# Designing a minibinder against an Acinetobacter PIN domain-containing protein

The target is a PIN domain-containing protein from Acinetobacter.

Target sequence: MIYLSLDTNALLDICFRVYPEQTFPKLWEMLDDLTLTTTIKFCACSSILEETRSKCAFFAYDESILDSFLTRFRVIIIDRDEVGSRILNIRTKLLAYPFAAGSAHATKDEPDVDLIATAQKYNTSGFVITGEIGFIGADWDTFNARARRKEQIKIPDICALIGVQSSSWLQLFQRYNFTLD

Starting binder sequence: MKKKRKGMSKKEDEEFKKENKKEIREILEKLGKDEEIIEKILEQVDKLEDEFNLDEEAFKEIKELLKNIPK

Predicted complex (target, then binder):
Amino acid sequence: MIYLSLDTNALLDICFRVYPEQTFPKLWEMLDDLTLTTTIKFCACSSILEETRSKCAFFAYDESILDSFLTRFRVIIIDRDEVGSRILNIRTKLLAYPFAAGSAHATKDEPDVDLIATAQKYNTSGFVITGEIGFIGADWDTFNARARRKEQIKIPDICALIGVQSSSWLQLFQRYNFTLD
Amino acid sequence: MKKKRKGMSKKEDEEFKKENKKEIREILEKLGKDEEIIEKILEQVDKLEDEFNLDEEAFKEIKELLKNIPK
Repeated sequence: MIYLSLDTNALLDICFRVYPEQTFPKLWEMLDDLTLTTTIKFCACSSILEETRSKCAFFAYDESILDSFLTRFRVIIIDRDEVGSRILNIRTKLLAYPFAAGSAHATKDEPDVDLIATAQKYNTSGFVITGEIGFIGADWDTFNARARRKEQIKIPDICALIGVQSSSWLQLFQRYNFTLD
Repeated sequence: MKKKRKGMSKKEDEEFKKENKKEIREILEKLGKDEEIIEKILEQVDKLEDEFNLDEEAFKEIKELLKNIPK
């Protein structure tokens, strides 16, 4: 069984933007099967959920659809305080990489660490679900020699630094052999 | 409500934060980091301080980490 920590955009994508149930009912049926058989478990840090609700209000998305997703797939809500020591540890390590936090967008980066800390709670069974594409990957040793001042460290880059696994929705669907036909 | 370190007045708490940030700046200056990098690191330390009320041991860990930045 694996635990899937959902980022804000992952929640928006599955509920509204990319994979909504109305368009992809068979995909949602596969998620039903995976969650009912305890093959996967979804989780979300409370701060991620708060950010997601704020974005629903901003984009005028119907939050009842988000609530239905959370209920249907039995998403575990992890209180940010439960992962506080992990958050501190990750943020401390990131001090060595000053562009990773994005100084102009500090509040934007805080939930990214909460997301990763929530996956880290489950050790080798934890995955971050994110649509972000890393540019450093496992190549942190060369980062300082090749980094540009304006480059922002992405969620998969931080995951690689911390030793946390990450996946996109598409990679998850491929893992479980989803096909439209 | 602001969190205070054990046994410190508000003034002592502010002096503790100020001295530790001064030491962090000195470490980074000694490593030859430019001002933009130093300010970004100090900004992140401020955010950690605001949220976690860093104690002496936490600041010691940060300073040791930063001394080894060249990699």

All structures and binding effects described here are computed predictions, untested by experiment.

## Binder helix 2 and the adjoining loop

What happens with threonine in place of the binder's Lys40, leucine in place of Glu43, histidine in place of Leu48 and tyrosine in place of Ile69? Leu48 rests on target Arg91 and Leu95, and Ile69 on target Ala96. Lys40 grazes target Pro98, while Glu43 has no steady partner.

Result: Predicted affinity is much lower, so the start remains the working design. No reliable binding arrangement emerges. Polar histidine may suit the leucine contact poorly, but the swaps cannot be separated.

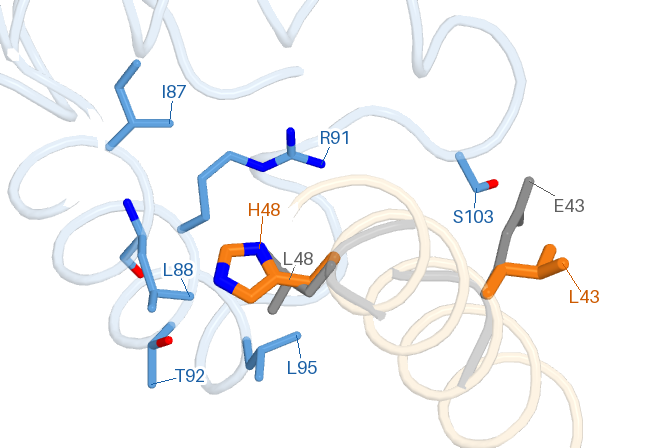
Histidine in place of Leu48 and leucine in place of Glu43, overlaid on the earlier pose near target Arg91, Leu95 and Ser103, with old side chains gray, new ones orange and target residues blue. In every panel, a dashed line is a polar contact in that particular model; the text follows the consensus of the predictions, so the two can differ.

What about glutamate in place of Asp34, tyrosine in place of Glu36, glutamine in place of Leu48 and phenylalanine in place of Ile62? Leu48 and helix 3's Ile62 share target Leu95. Glu36 brushes target Arg149, and Asp34 makes no lasting contact.

Result: This variant ranks far lower and cannot be placed confidently. Added polarity or bulk around target Leu95 could be responsible.

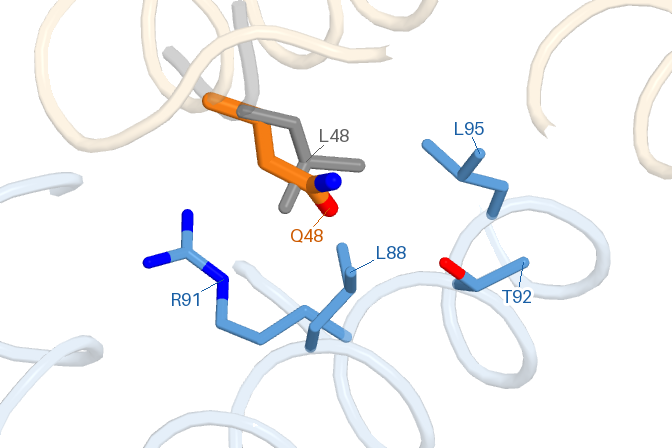
Glutamine in place of Leu48, overlaid on the earlier pose beside target Arg91 and Leu95.

What does leucine in place of Phe52 do alone? This loop residue's ring covers target Gly84, Ile87 and Leu88.

Result: The swap is predicted to weaken binding sharply, leaving no convincing complex. Glycine's lack of a side chain probably leaves room on the target helix that a broad ring fills better than leucine.

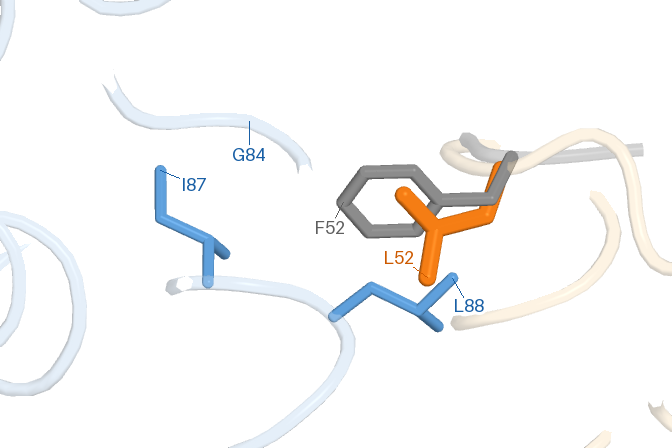
Leucine in place of Phe52, overlaid on the earlier pose against target Gly84, Ile87 and Leu88.

How do leucine in place of Ile37, proline in place of Leu48, histidine in place of Glu51 and alanine in place of Leu65 fare? On the target, Ile37 meets Pro98 and Phe99, Leu48 meets Arg91 and Leu95, Glu51 forms a salt bridge with Arg80, and Leu65 covers Thr92, Lys93 and Ala96.

Result: The combination is predicted to be very damaging, and its placement is uncertain. Proline may disrupt helix 2, although losing negative charge or nonpolar surface could also matter.

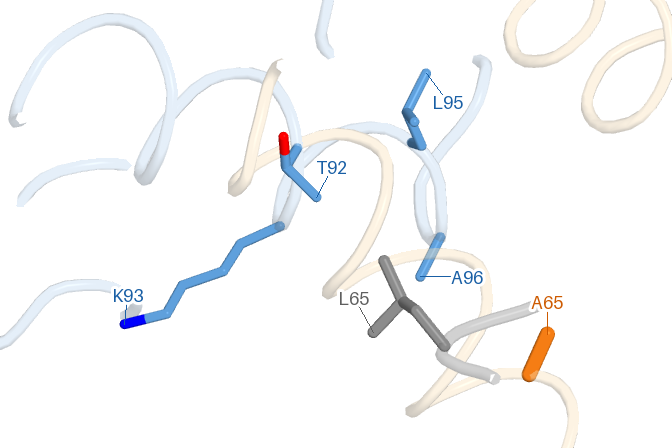
Alanine in place of Leu65, overlaid on the earlier pose near target Thr92, Lys93 and Ala96.

## Around target Leu95 and the Pro98 loop

What follows from tryptophan in place of Ile37, valine in place of Lys40, isoleucine in place of Leu48 and serine in place of Glu57? Ile37 lies against target Pro98 and Phe99, Lys40 just reaches that proline, and Leu48 contacts target Arg91 and Leu95. Glu57 has no regular partner.

Result: Predicted affinity is higher, and this becomes the working design. Trp37 and Ile48 keep their predecessors' partners, Val40 settles onto target Pro98, and Ser57 stays unengaged. Binder Glu36 gains target Phe99, while Gln44 trades target Ala101 for His105. Fuller nonpolar coverage of the proline ring plausibly helps, though no swap is isolated.

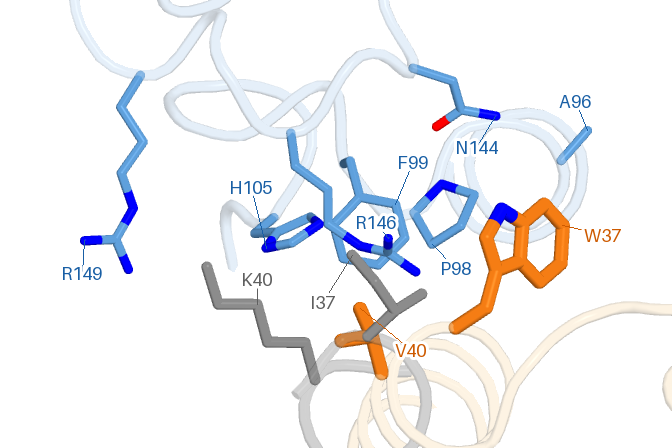
Tryptophan in place of Ile37 and valine in place of Lys40, beside target Pro98 and Phe99.

Where do glycine in place of Glu36, glutamate in place of Val40, isoleucine in place of Phe52 and valine in place of Ile62 lead? The old residues touch target Phe99, Pro98, the Gly84 patch and Leu95, respectively.

Result: The variant ranks much lower, with no dependable fit. Losing the Phe52 ring echoes the earlier single swap, and a charge beside target Pro98 may add to the cost.

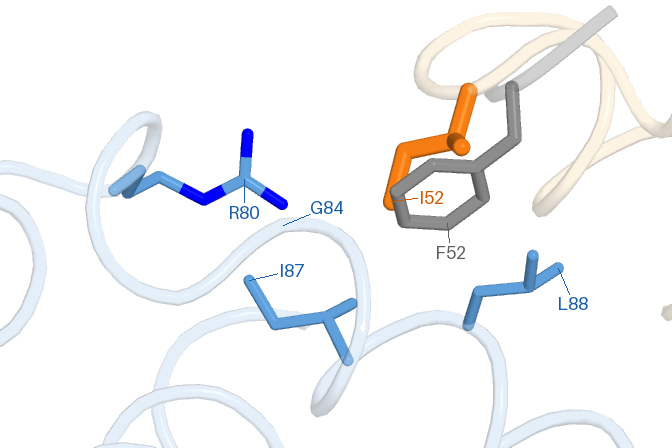
Isoleucine in place of Phe52, near target Gly84, Ile87 and Leu88.

What comes of phenylalanine in place of Val40, isoleucine in place of Gln44, arginine in place of Lys47 and lysine in place of Leu66? Val40, Gln44 and Leu66 contact target Pro98, His105 and Leu95, respectively, while Lys47 skims target Arg91.

Result: Together they are predicted to be very harmful, and the binder's position is unresolved. Charged Lys66 may sit badly against target Leu95, or Phe40 may crowd the target loop.

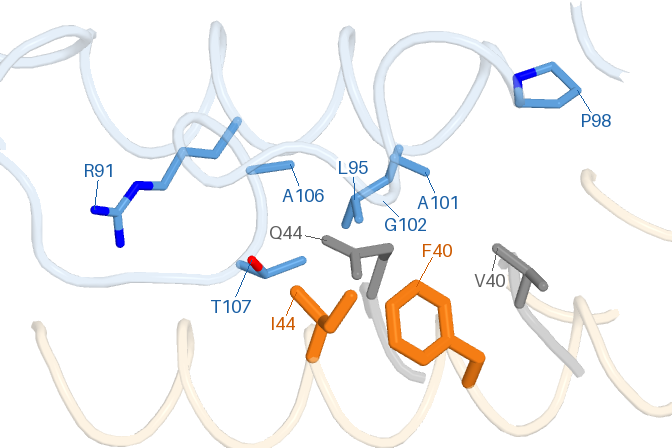
Isoleucine in place of Gln44 and phenylalanine in place of Val40, near target Leu95, Pro98 and Ala101.

How does the binder respond to arginine in place of Lys33, arginine in place of Gln44, aspartate in place of Glu51 and alanine in place of Ile69? Gln44 touches target His105, Glu51 now pairs with target Arg80 and Arg91, and Ile69 meets target Ala96. Lys33 lacks a steady contact.

Result: These swaps are predicted to strengthen binding and all enter the working design. Arg44 lies along target Leu95 and Pro98, hydrogen bonding to target Ser103 and the backbone of Leu94, Tyr97 and Pro98. Asp51 keeps both salt bridges, Ala69 keeps its partner, and Arg33 remains free. Binder Asp34 gains a salt bridge to target Arg148. Arginine's reach and multiple hydrogen bond donors suit backbone carbonyls, making Arg44 a likely but unproven contributor.

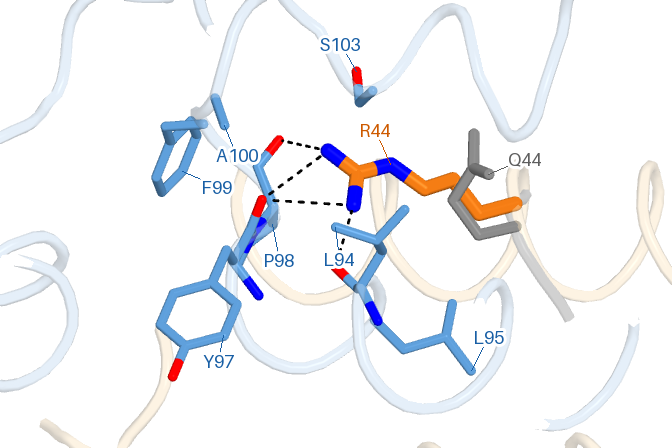
Arginine in place of Gln44, among target Leu94, Leu95, Tyr97, Pro98 and Ser103.

What is the effect of tyrosine in place of Ile48 alone? The isoleucine sits against target Arg91 and Leu95.

Result: Predicted affinity is far lower. Tyr48 keeps both partners and even adds a hydrogen bond to the target's Arg91 backbone, so the contacts do not explain the loss. The site may prefer a compact nonpolar side chain.

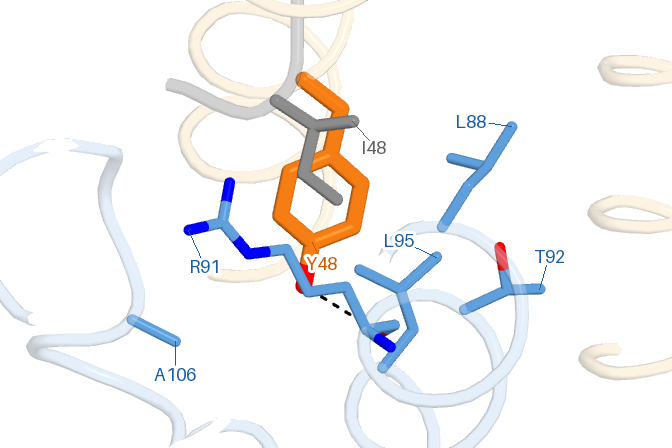
Tyrosine in place of Ile48, beside target Arg91 and Leu95.

## Binder helix 3, the tail and neighboring contacts

What happens with asparagine in place of Trp37, serine in place of Phe52, tyrosine in place of Pro70 and phenylalanine in place of Lys71? Trp37 contacts target Pro98, Phe99 and Asn144, and Phe52 covers the target's Gly84 patch. In the tail, Pro70 touches target Tyr97 and hydrogen bonds through its backbone to target Asn144, while Lys71 grazes target Asn144 and Ala145.

Result: This set ranks far lower and yields no trustworthy complex. Replacing two interface rings with small polar groups probably removes important packing.

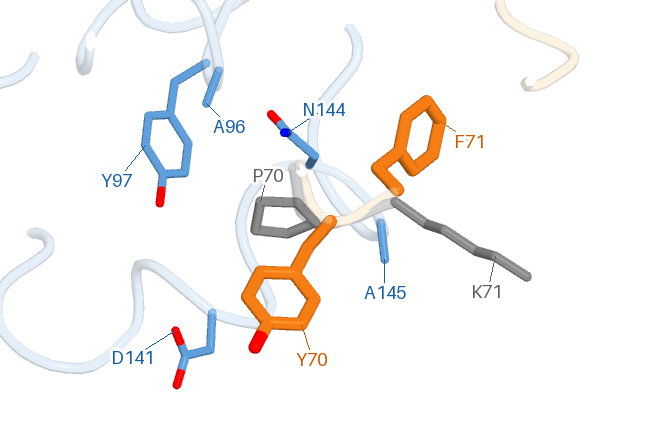
Tyrosine in place of Pro70 and phenylalanine in place of Lys71, overlaid on the earlier pose near target Tyr97, Asn144 and Ala145.

How does valine in place of Leu65 fare alone? This helix 3 leucine currently touches target Thr92 and Lys93.

Result: The swap is predicted to be advantageous and joins the working design. Val65 contacts target Thr92 and Ala96, and binder Arg44 gains a hydrogen bond to the target's Ala100 backbone. The shorter side chain may let the binder seat more snugly.

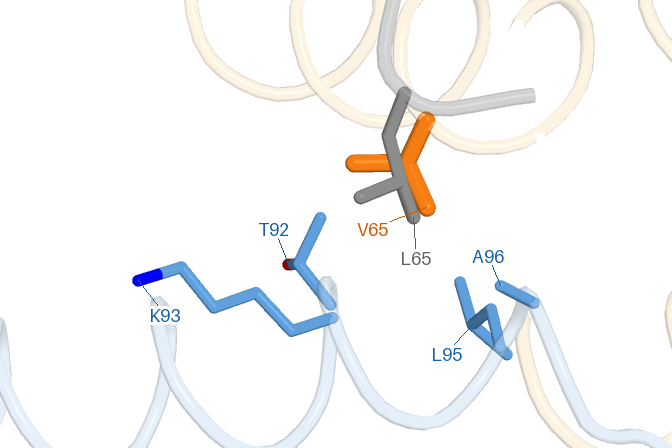
Valine in place of Leu65, near target Thr92, Lys93 and Ala96.

What about glutamine in place of Arg44, leucine in place of Ile48, glutamate in place of Asp51 and isoleucine in place of Val65? Arg44 now hydrogen bonds to target His105 and the backbone of Pro98 and Ala100, and shares target Leu95 with Ile48. Asp51 pairs with target Arg80 and Arg91, and Val65 meets target Thr92 and Ala96.

Result: Binding is predicted to weaken greatly. Gln44 touches only target Ala101, and binder positions 44, 45 and 48 all lose target Leu95. Glu51 retains the salt bridges and Ile65 adds target Lys93, so the missing hydrogen bonds and leucine packing seem the likelier causes.

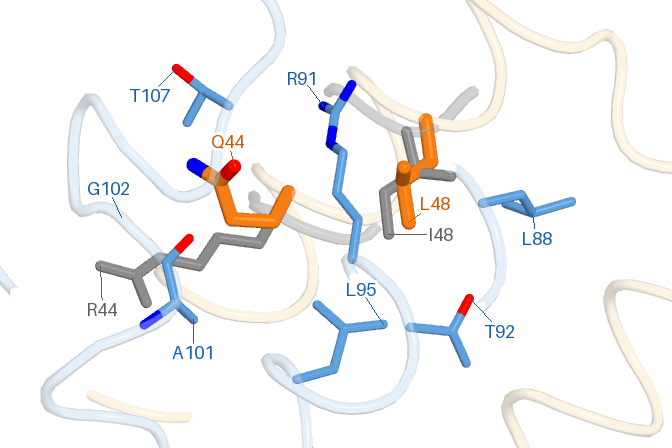
Glutamine in place of Arg44 and leucine in place of Ile48, near target Arg91, Leu95 and Ala101.

What do arginine in place of Glu36, leucine in place of Ile62, alanine in place of Val65 and isoleucine in place of Lys71 bring? On the target, Glu36 meets Phe99, Ile62 meets Thr92 and Leu95, and Val65 meets Thr92 and Ala96. Lys71 shares a backbone hydrogen bond with target Ala145.

Result: They are predicted to be highly damaging, with no clear docking position. Alanine may be too small at 65, and leucine's different branching may fit poorly at 62.

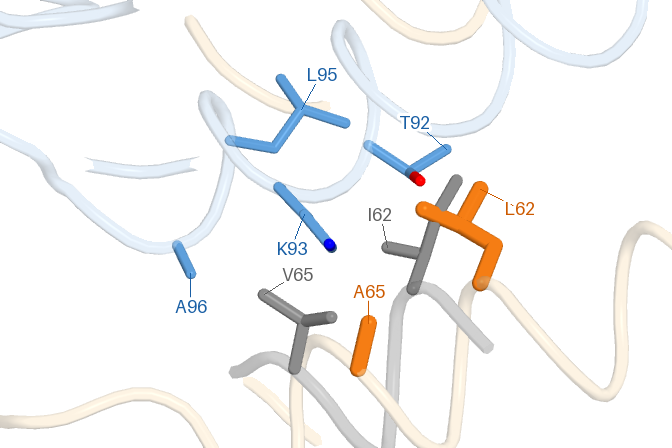
Leucine in place of Ile62 and alanine in place of Val65, facing target Thr92, Leu95 and Ala96.

Where do valine in place of Leu54, methionine in place of Glu61, leucine in place of Ala69 and valine in place of Pro70 lead? Leu54 rests on target Leu88, Glu61 brushes target Thr92, Ala69 meets target Ala96, and Pro70 engages target Tyr97 and Asn144.

Result: The variant ranks much lower. Met61 reaches target Leu88 and Asn89 and Leu69 keeps its partner, but Val54 and Val70 disengage. Arg44 gains target Ala106 while losing hydrogen bonds to target Ala100 and His105. The losses apparently outweigh the new packing.

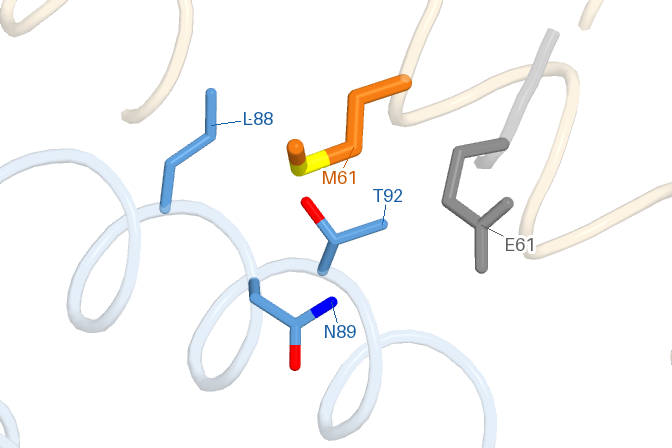
Methionine in place of Glu61, near target Leu88, Asn89 and Thr92.

What follows from methionine in place of Trp37, isoleucine in place of Val40, threonine in place of Glu61 and leucine in place of Val65? Trp37 and Val40 share target Pro98, with Trp37 also reaching target Asn144. Val65 contacts target Thr92 and Ala96, and Glu61 skims that threonine.

Result: Predicted affinity is much lower, so the working design stands. Met37 and Ile40 both touch target Pro98 and Phe99, Leu65 adds target Lys93, and Thr61 stays marginal. However, position 37 loses target Asn144 and Ile62 loses target Thr92. Leu65 reverses a favorable swap and may push helix 3 outward, though the other swaps could contribute.

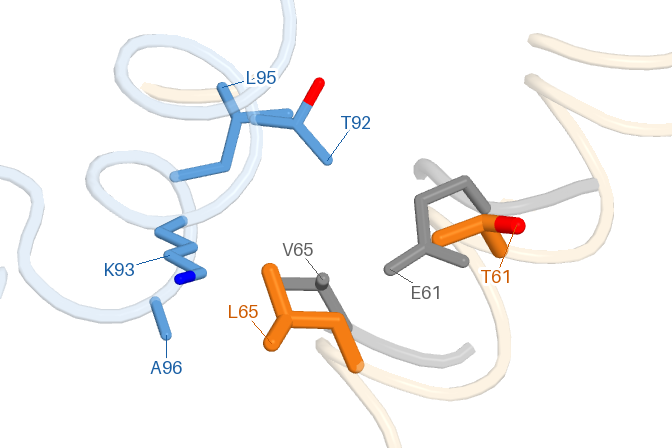
Leucine in place of Val65 and threonine in place of Glu61, near target Thr92, Lys93 and Ala96.

## What the target wants from a binder

The best design is the variant that introduces Val65, and it ranks far higher than the start. It also carries Arg33, Trp37, Val40, Arg44, Ile48, Asp51, Ser57 and Ala69, and its interface is confidently predicted.

Final binder sequence: MKKKRKGMSKKEDEEFKKENKKEIREILEKLGRDEEWIEVILERVDKIEDDFNLDESAFKEIKEVLKNAPK

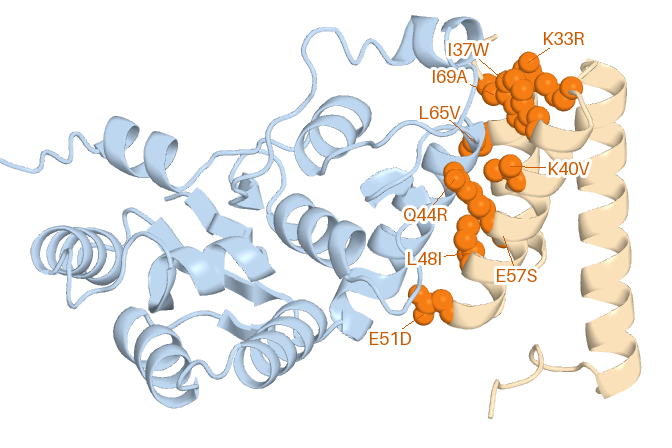
The final complex, with the target pale blue, the binder pale orange and side chains that differ from the start as orange spheres.

The predictions favor a closely fitted nonpolar surface along the target helix. Binder Phe52 and Leu54 cover the area around target Leu88, while binder Val45, Ile48, Ile62 and Leu66 surround target Leu95. Single swaps give the firmest preferences: phenylalanine over leucine at 52, isoleucine over tyrosine at 48, and valine over leucine at 65.

Grouped swaps suggest the rest. The target's Pro98 loop appears to suit an aromatic residue at binder position 37, a small nonpolar one at 40, and arginine at 44 to donate hydrogen bonds. An acidic residue at 51 complements target Arg80 and Arg91, and Pro70 holds the tail against target Tyr97.

The predictions argue against losing the ring at 52, placing polar groups or proline at 48, and shortening Leu54. Extra contacts alone do not ensure higher predicted affinity, especially when they come at the cost of existing packing or Arg44's hydrogen bonds.